Fitting a nanobody to the helical face of an integrase

The surface this nanobody covers is a mostly helical patch on an integrase from Hyphomicrobiales, where hydrophobic side chains lie alongside histidine, serine and glutamate. All the structures here are computed models, so every effect on binding is a prediction rather than a measurement.

Target sequence: MNPEAIRQQLTLAERHIHSGEHRIARLHELASLLIFSGIGATDVMARLEQEERQQEMRKMDRGRLLAMLAWYERAEKDKPILV

Starting nanobody: QVQLVESGGGLVQPGGSLRLSCAASRSASSIFYMGWYRQAPGKERESVASHASGGVIYYADSVKGRFTISRDNAKNTVYLQMNSLKPEDTAVYYCTTQLRGSTRLSWGQGTQVTVSS

This is the structural model for those sequences.
């Protein structure tokens, strides 16, 4: 994957992370309201846990893409003479 | 399991102030929700204020503008600043928490707040 393709994937990853943050915030609000109201929030908290796990995976994917760009930057500077 | 240690209750005149505190035995990352309930004699427990993950705060309508909840994550402690106290605020105040992954609230032993002339 070339550096331009990696940058395109990073743009998508940032979008998915932003959307995930928004969904997590709404689930926090709903779960908190249900607990405060005495209704119980078991299903909403389970969904929140699932969404937080997915968000962690999205952030790990972003970290991988950033590491790949760092390798390309160093590889370009240290590129051996090839055929 | 979580242990909750409450303090700050007492006797105060109408218009006075008290500050309740509640320290939890679990780290801030384990705690989803901390809050305060109260129960007056002959009445059901009712929610007073809450501070939850993501900075979500709720107040009962009867205490809005008079009570302020805050949280110190380093100490795993929640505070309830109660100003402009009224006789109707007389109750046992319970600290509550819900941990991540739990299906139920955990409760403190309660602290008495009495607002009387």
């Amino acid at each position: 994957m070339n550096p331009e393709a990696i940058r395109q994937q990073l743009t998508l990853a940032e979008r998915h992370i932003h959307s995930g943050e928004h969904r997590i915030a709404r689930l926090h609000e709903l779960a908190s309201l249900l607990i405060f109201s005495g209704i119980g929030a078991t299903d909403v908290m389970a969904r929140l846990e699932q969404e937080e796990r997915q968000q962690e995976m999205r952030k790990m994917d972003r970290g991988r893409l950033l590491a790949m760009l760092a390798w390309y930057e160093r590889a370009e500077k240290d590129k051996p003479i090839l055929v | 399991q979580v242990q909750l240690v409450e303090s700050g209750g007492g006797l105060v005149q109408p218009g006075g102030s008290l500050r309740l505190s509640c320290a939890a035995s679990r780290s801030a990352s384990s705690i989803f929700y901390m809050g305060w309930y109260r129960q007056a004699p002959g009445k059901e427990r009712e929610s007073v204020a809450s501070h939850a993950s993501g900075g979500v705060i709720y107040y009962a309508d009867s205490v809005k503008g008079r009570f302020t909840i805050s949280r110190d994550n380093a100490k795993n402690t929640v505070y309830l600043q109660m100003n402009s106290l009224k006789p109707e605020d007389t109750a046992v105040y319970y600290c509550t928490t819900q941990l991540r992954g739990s299906t139920r609230l955990s409760w403190g032993q309660g602290t008495q707040v009495t607002v009387s002339s």

Residues are numbered sequentially along each chain, not by an antibody scheme, and CDR1, CDR2 and CDR3 are the nanobody's variable loops. Each candidate is made from, and compared with, the best design so far, called the parent sequence.

What happens with A52I/V56Y, which enlarges two side chains in CDR2?

Result: The candidate scores far below the parent sequence. In the parent, binder Ala52 just grazes target Ser32, while binder Val56 rests against target His28, Glu29 and Ser32. The variant cannot be placed reliably on the target. Crowding is a plausible cause, but either substitution could be responsible.

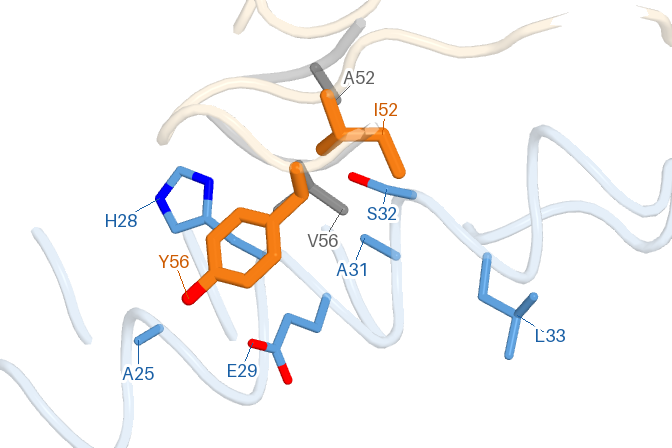
A52I/V56Y laid onto the parent's pose near target His28, Glu29 and Ser32, with old side chains gray, new ones orange and target residues blue. Only one of the repeated predictions is pictured each time, with dashes for its possible hydrogen bonds; the text counts only contacts that most of the models share.

What if leucine and arginine trade places in CDR3, with L99R/R100L?

Result: Predicted binding is much worse. Binder Leu99 originally makes only glancing contact with target Met45, and binder Arg100 forms a salt bridge with target Glu52. The swap preserves net charge but yields no dependable pose. The location of the charge may matter, though the two changes cannot be separated.

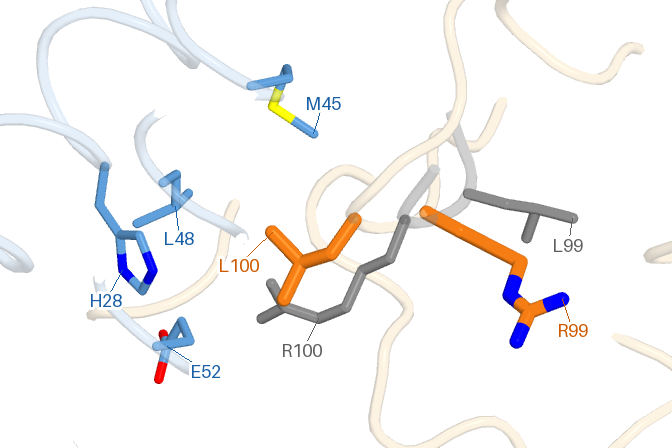
L99R/R100L with target His28, Met45, Leu48 and Glu52.

How does F32S/L105T fare, putting small polar residues into CDR1 and CDR3?

Result: It scores far below the parent. Binder Phe32 normally lies against target His28, Ala31, Ile35, Met45 and Leu48, whereas binder Leu105 only brushes target Ile35. No convincing bound arrangement emerges for the variant. Taking the aromatic ring out of such hydrophobic surroundings is the likelier cause, although it is not tested alone.

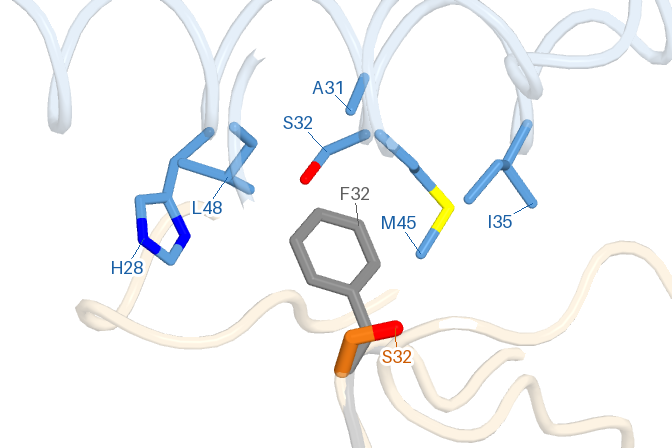
F32S laid onto the parent's pose among target His28, Ala31, Ile35, Met45 and Leu48.

Does a flexible methionine in CDR3, L105M, make a difference?

Result: This candidate is predicted to bind worse. Binder Met105 settles against target Ile35, which the leucine scarcely reaches. The contacts do not explain the decline.

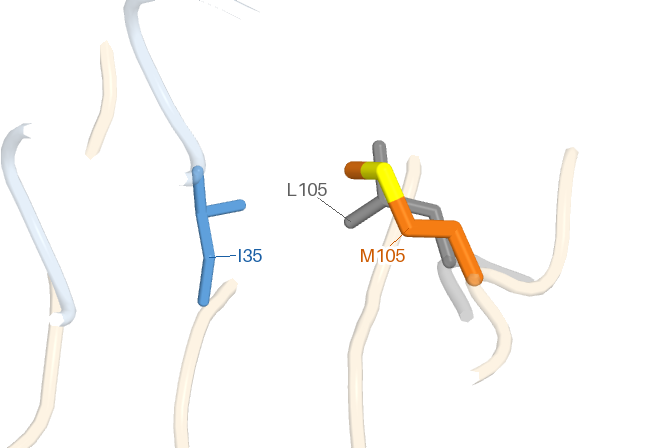
L105M beside target Ile35.

What about Y58L, which exchanges an aromatic side chain in CDR2 for an aliphatic one?

Result: It scores above the parent and becomes the new parent sequence. Binder Tyr58 hydrogen bonds to the backbone of target Glu29 and leans on target Ser32, Leu33 and Phe36. Leucine gives up the bond but keeps the packing, which suggests that fit against this largely nonpolar spot matters more than the hydroxyl.

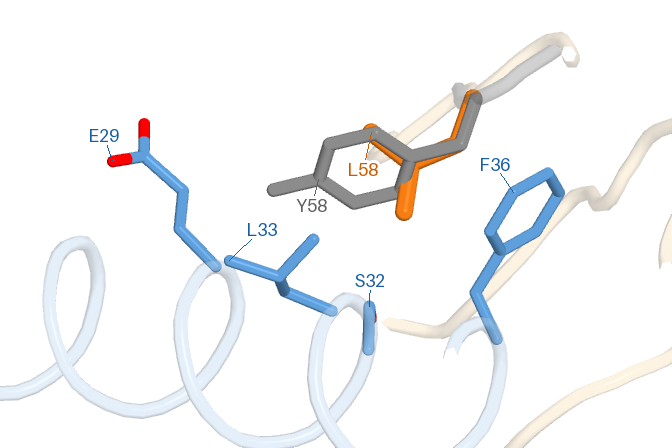
Y58L with target Glu29, Ser32, Leu33 and Phe36.

How does the interface respond to a negative charge in CDR1, Y33D?

Result: The prediction is for worse binding. Binder Tyr33 covers target Ile35 and Phe36, but aspartate reaches only Ile35. Elsewhere, binder Ser50 leaves target Phe36, binder Ser53 loses its hydrogen bond to target His28, and binder Thr103 leaves target Thr42, although binder Gln98 gains target Met45. A short, charged side chain probably makes a poor cover for hydrophobic residues.

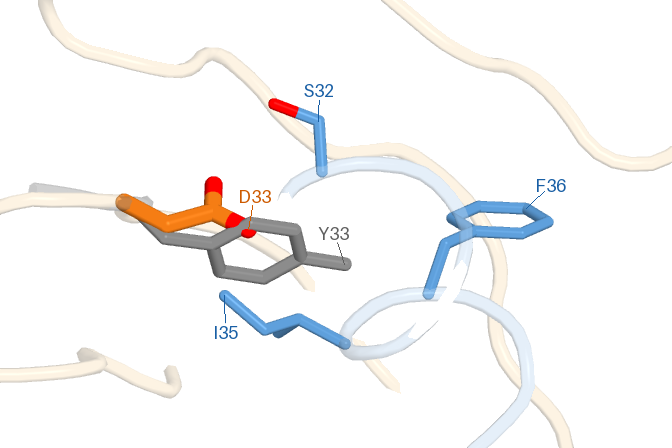
Y33D with target Ser32, Ile35 and Phe36.

What comes of S53G/V56I, trimming one CDR2 residue and extending another?

Result: The pair scores far below the parent sequence. Binder Ser53 hydrogen bonds to target His28, while glycine only skims target His28 and Ser32. Binder Ile56 meets the same target residues as valine. A more flexible loop, the missing bond or the extra bulk could each contribute, but the contacts leave the size of the drop unexplained.

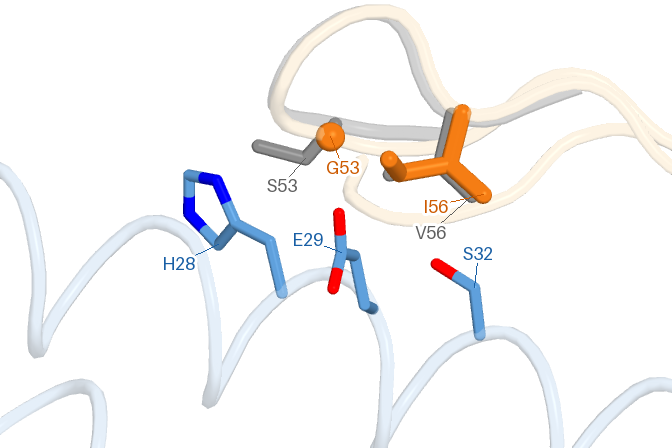
S53G/V56I with target His28, Glu29 and Ser32.

And A52I/R100G, which adds bulk in CDR2 and removes a side chain in CDR3?

Result: It is predicted to bind far worse. In this parent, binder Ala52 lightly touches target Ser32, and binder Arg100 only grazes target Met45 and Glu52. The variant's position on the target is uncertain. Both candidates containing A52I fare badly, hinting at limited room there, but neither isolates it.

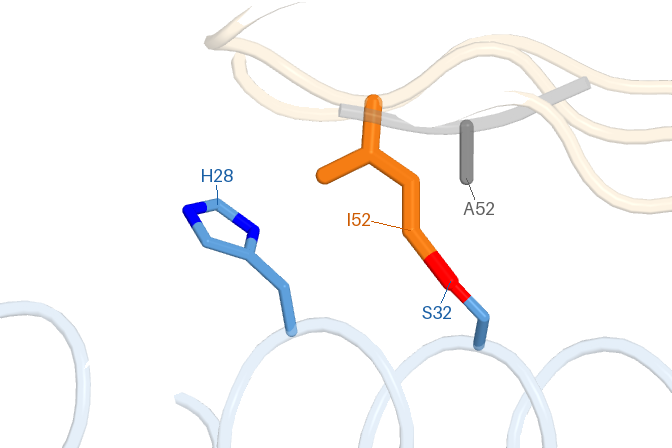
A52I near target His28 and Ser32.

What does shortening a CDR2 side chain by one carbon, L58V, do?

Result: Valine scores below leucine. Binder Val58 still meets target Leu33 and Phe36 but no longer target Ser32, and a hydrogen bond from binder Tyr37 to the backbone of target Ile35 disappears. Leucine seems to offer a useful middle size, more compact than tyrosine and longer than valine.

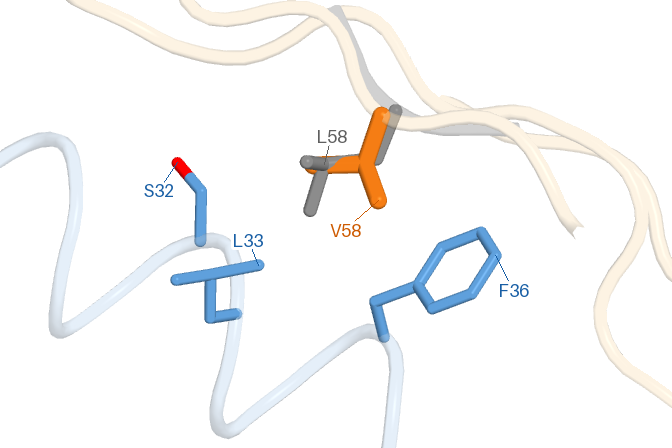
L58V with target Ser32, Leu33 and Phe36.

How do neighboring arginines in CDR2, S53R/G54R, work out?

Result: Binding is predicted to be worse. Binder Arg53 lies against target His28 in place of serine's hydrogen bond. Binder Gly54 hardly meets that histidine, while Arg54 contacts target Ile24 and His28 and forms a salt bridge with target Glu21. Binder Tyr33 also gains target Ser32. The cost of confining two long, charged side chains may outweigh these additions.

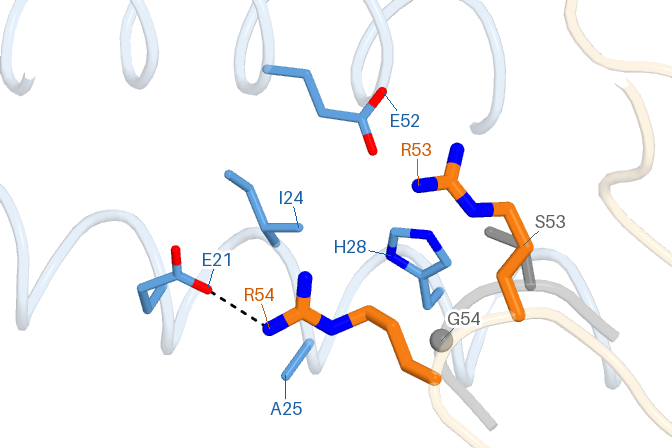
S53R/G54R with target Glu21, Ile24, Ala25, His28 and Glu52.

What if S50Y brings an aromatic ring into CDR2?

Result: The candidate scores far below its parent. Binder Ser50 sits against target Phe36, and with tyrosine there the nanobody has no reliable pose. Aromatic rings often pair well, but where serine already touches the target, there is probably no room for one.

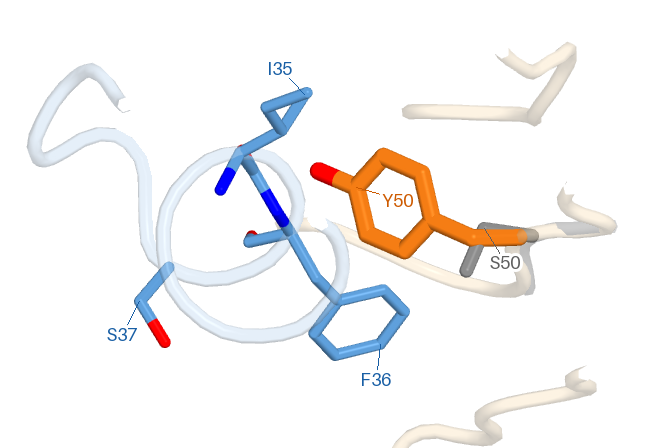
S50Y laid onto the parent's pose beside target Ile35, Phe36 and Ser37.

What follows from S102N, a polar exchange in CDR3?

Result: Predicted binding is essentially unchanged, and the parent sequence stays. Either side chain at binder position 102 only brushes target Met45. Binder Ser53 now hydrogen bonds to target His28 through a backbone atom, and binder Phe32 loses contact with that histidine. Position 102 appears peripheral.

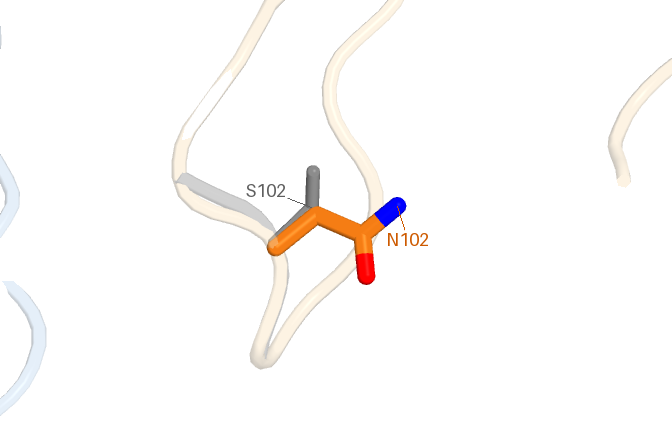
S102N, with no target residue close enough to be drawn.

How does a larger, nonpolar residue in CDR2, S53L, compare?

Result: It scores below the parent. Binder Leu53 rests on target His28 but cannot make serine's side-chain hydrogen bond. Either the lost bond or the added bulk could account for this.

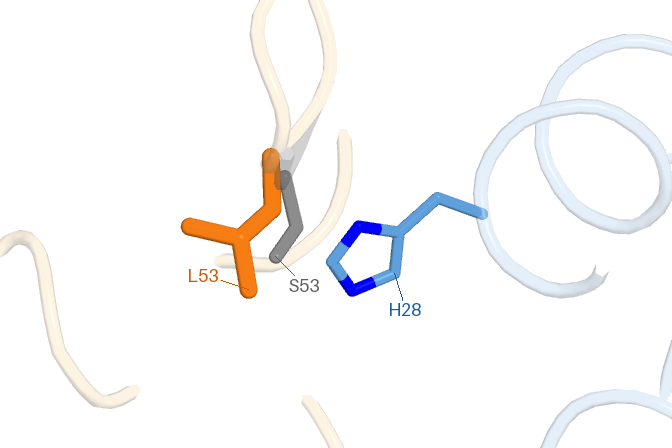
S53L beside target His28.

What is the effect of S53A/Q98Y, removing a hydroxyl in CDR2 and adding a ring in CDR3?

Result: The candidate is predicted to bind better, and both substitutions enter the parent sequence. Binder Ala53 keeps only a faint contact with target His28, so the hydrogen bond is dispensable in this combination. Binder Tyr98 spans target Ile35 and Met45, where glutamine meets just Ile35. Binder Tyr37 loses its bond to the backbone of target Ile35, and binder Thr103 leaves target Thr42. Broader hydrophobic coverage may explain the gain, though neither substitution is tested alone.

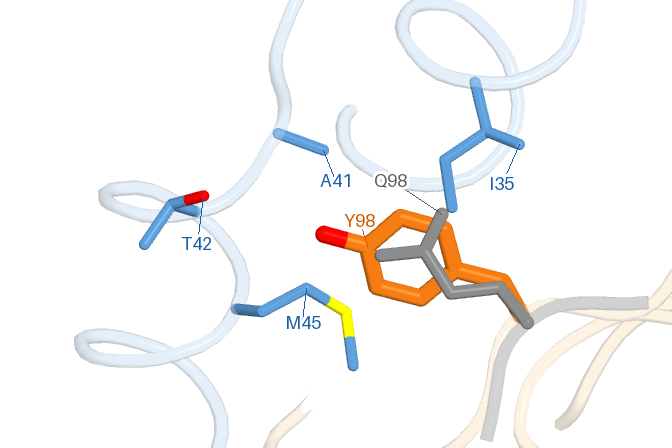
Q98Y with target Ile35, Ala41, Thr42 and Met45.

What happens when Y33V puts a small hydrophobic residue in CDR1?

Result: It scores below the new parent. Binder Tyr33 now lies across target Ser32, Ile35 and Phe36, while valine retains only Ile35. Binder Leu105, which rests on target Ile35 in this parent, loses that contact too. Hydrophobic character apparently is not enough without the ring's reach.

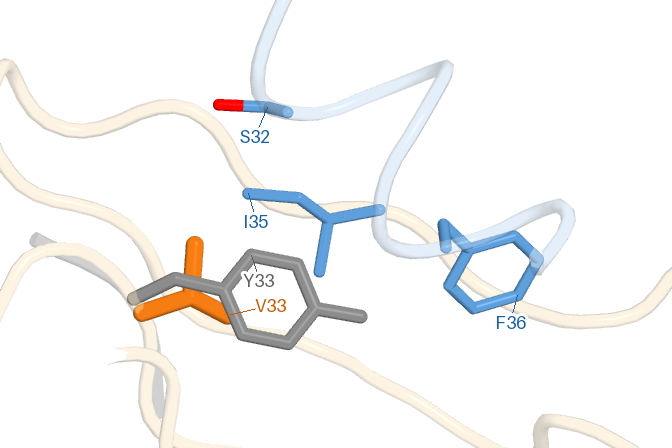
Y33V with target Ser32, Ile35 and Phe36.

Does V56S, a smaller and more polar residue in CDR2, change things?

Result: Worse binding is predicted. Binder Val56 fits against target His28, Glu29 and Ser32, but serine keeps just a slight touch on target Ser32. Even polar residues present carbon surfaces, and valine likely fills the space beside them better.

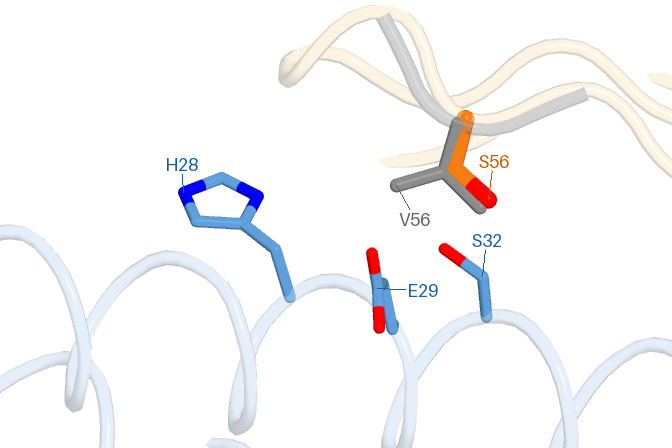
V56S with target His28, Glu29 and Ser32.

Where does S50V/L105Y land, with larger residues in both CDR2 and CDR3?

Result: It scores far below the parent sequence. Binder Val50 contacts target Phe36 as serine does, and binder Tyr105 keeps leucine's contact with target Ile35 while adding a hydrogen bond to its backbone. However, binder Tyr33 loses target Phe36. The added bulk may disturb the packing around that ring.

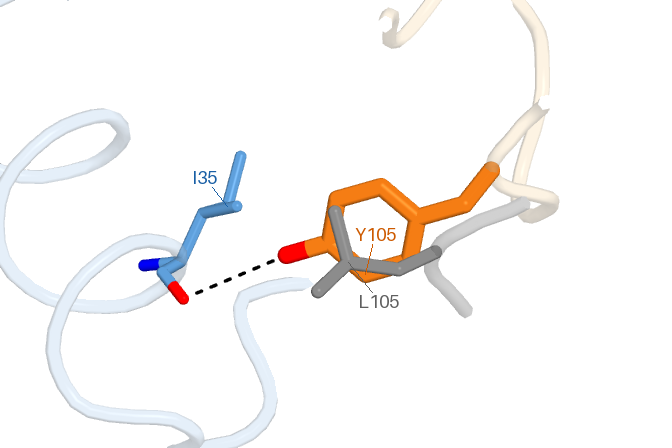
L105Y beside target Ile35.

What if the same CDR2 substitution has a different CDR3 partner, in S50V/Y98L?

Result: This pair is also predicted to bind much worse. Binder Leu98 holds target Ile35 but lacks tyrosine's contact with target Met45. Binder Val50 stays on target Phe36, and binder Tyr33 again loses it. The repeated loss casts suspicion on S50V without isolating its effect.

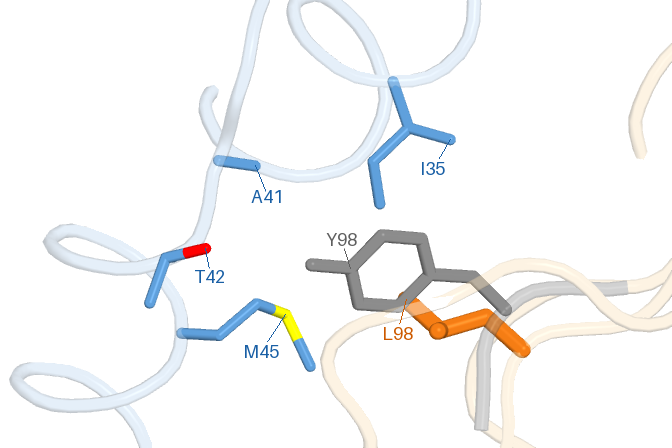
Y98L with target Ile35, Ala41, Thr42 and Met45.

How does Y33D in CDR1 behave now that the parent carries S53A/Q98Y?

Result: Once more it scores below the parent. Binder Asp33 keeps target Ile35 but loses tyrosine's contacts with target Ser32 and Phe36, and binder Leu105 comes away from target Ile35. Valine gives the same pattern, so the missing ring may matter more than the charge.

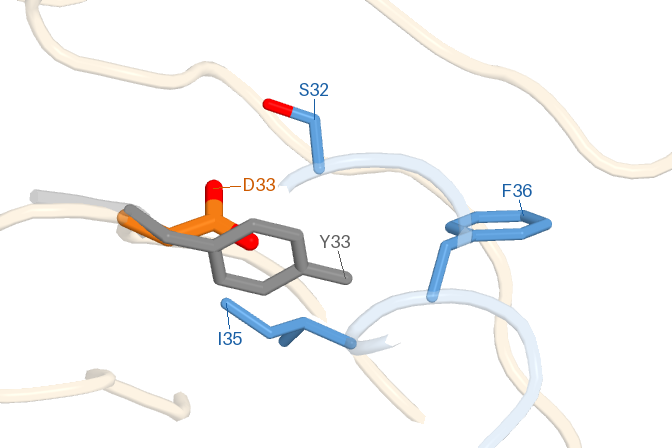
Y33D with target Ser32, Ile35 and Phe36.

The best design overall carries S53A/Y58L/Q98Y. It scores far above the starting nanobody, and its interface is modeled with confidence.

Final nanobody: QVQLVESGGGLVQPGGSLRLSCAASRSASSIFYMGWYRQAPGKERESVASHAAGGVILYADSVKGRFTISRDNAKNTVYLQMNSLKPEDTAVYYCTTYLRGSTRLSWGQGTQVTVSS

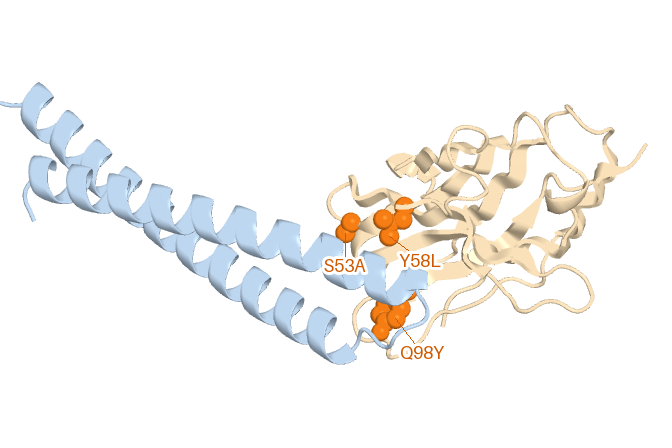
The final complex, with the target pale blue, the binder pale orange and side chains that differ from the start shown as orange spheres.

What does this target want from a binder? The predictions favor broad, nonpolar coverage of target Ile35, Phe36 and Met45. Aromatic rings at binder Phe32, Tyr33 and Tyr98 supply much of it, with the most direct evidence for Tyr33. Leucine is the preferred residue among those tried at binder positions 58 and 105, and valine suits binder position 56, beside target His28, Glu29 and Ser32. In the final model, binder Arg100 forms a salt bridge with target Glu52, and the binder's framework Ser47, never varied, hydrogen bonds to the backbone of target Phe36.

The predictions also favor keeping CDR2 compact where it approaches the target, with serine at binder position 50 and alanine at 52 and 53, though much of that evidence comes from paired substitutions. They argue against adding bulk at those positions, stripping the CDR1 rings, or shortening binder Val56 or Leu58. An extra hydrogen bond or salt bridge is not in itself a reason to keep a change, since predicted binding on this surface seems to depend more on side chains of the right size and shape.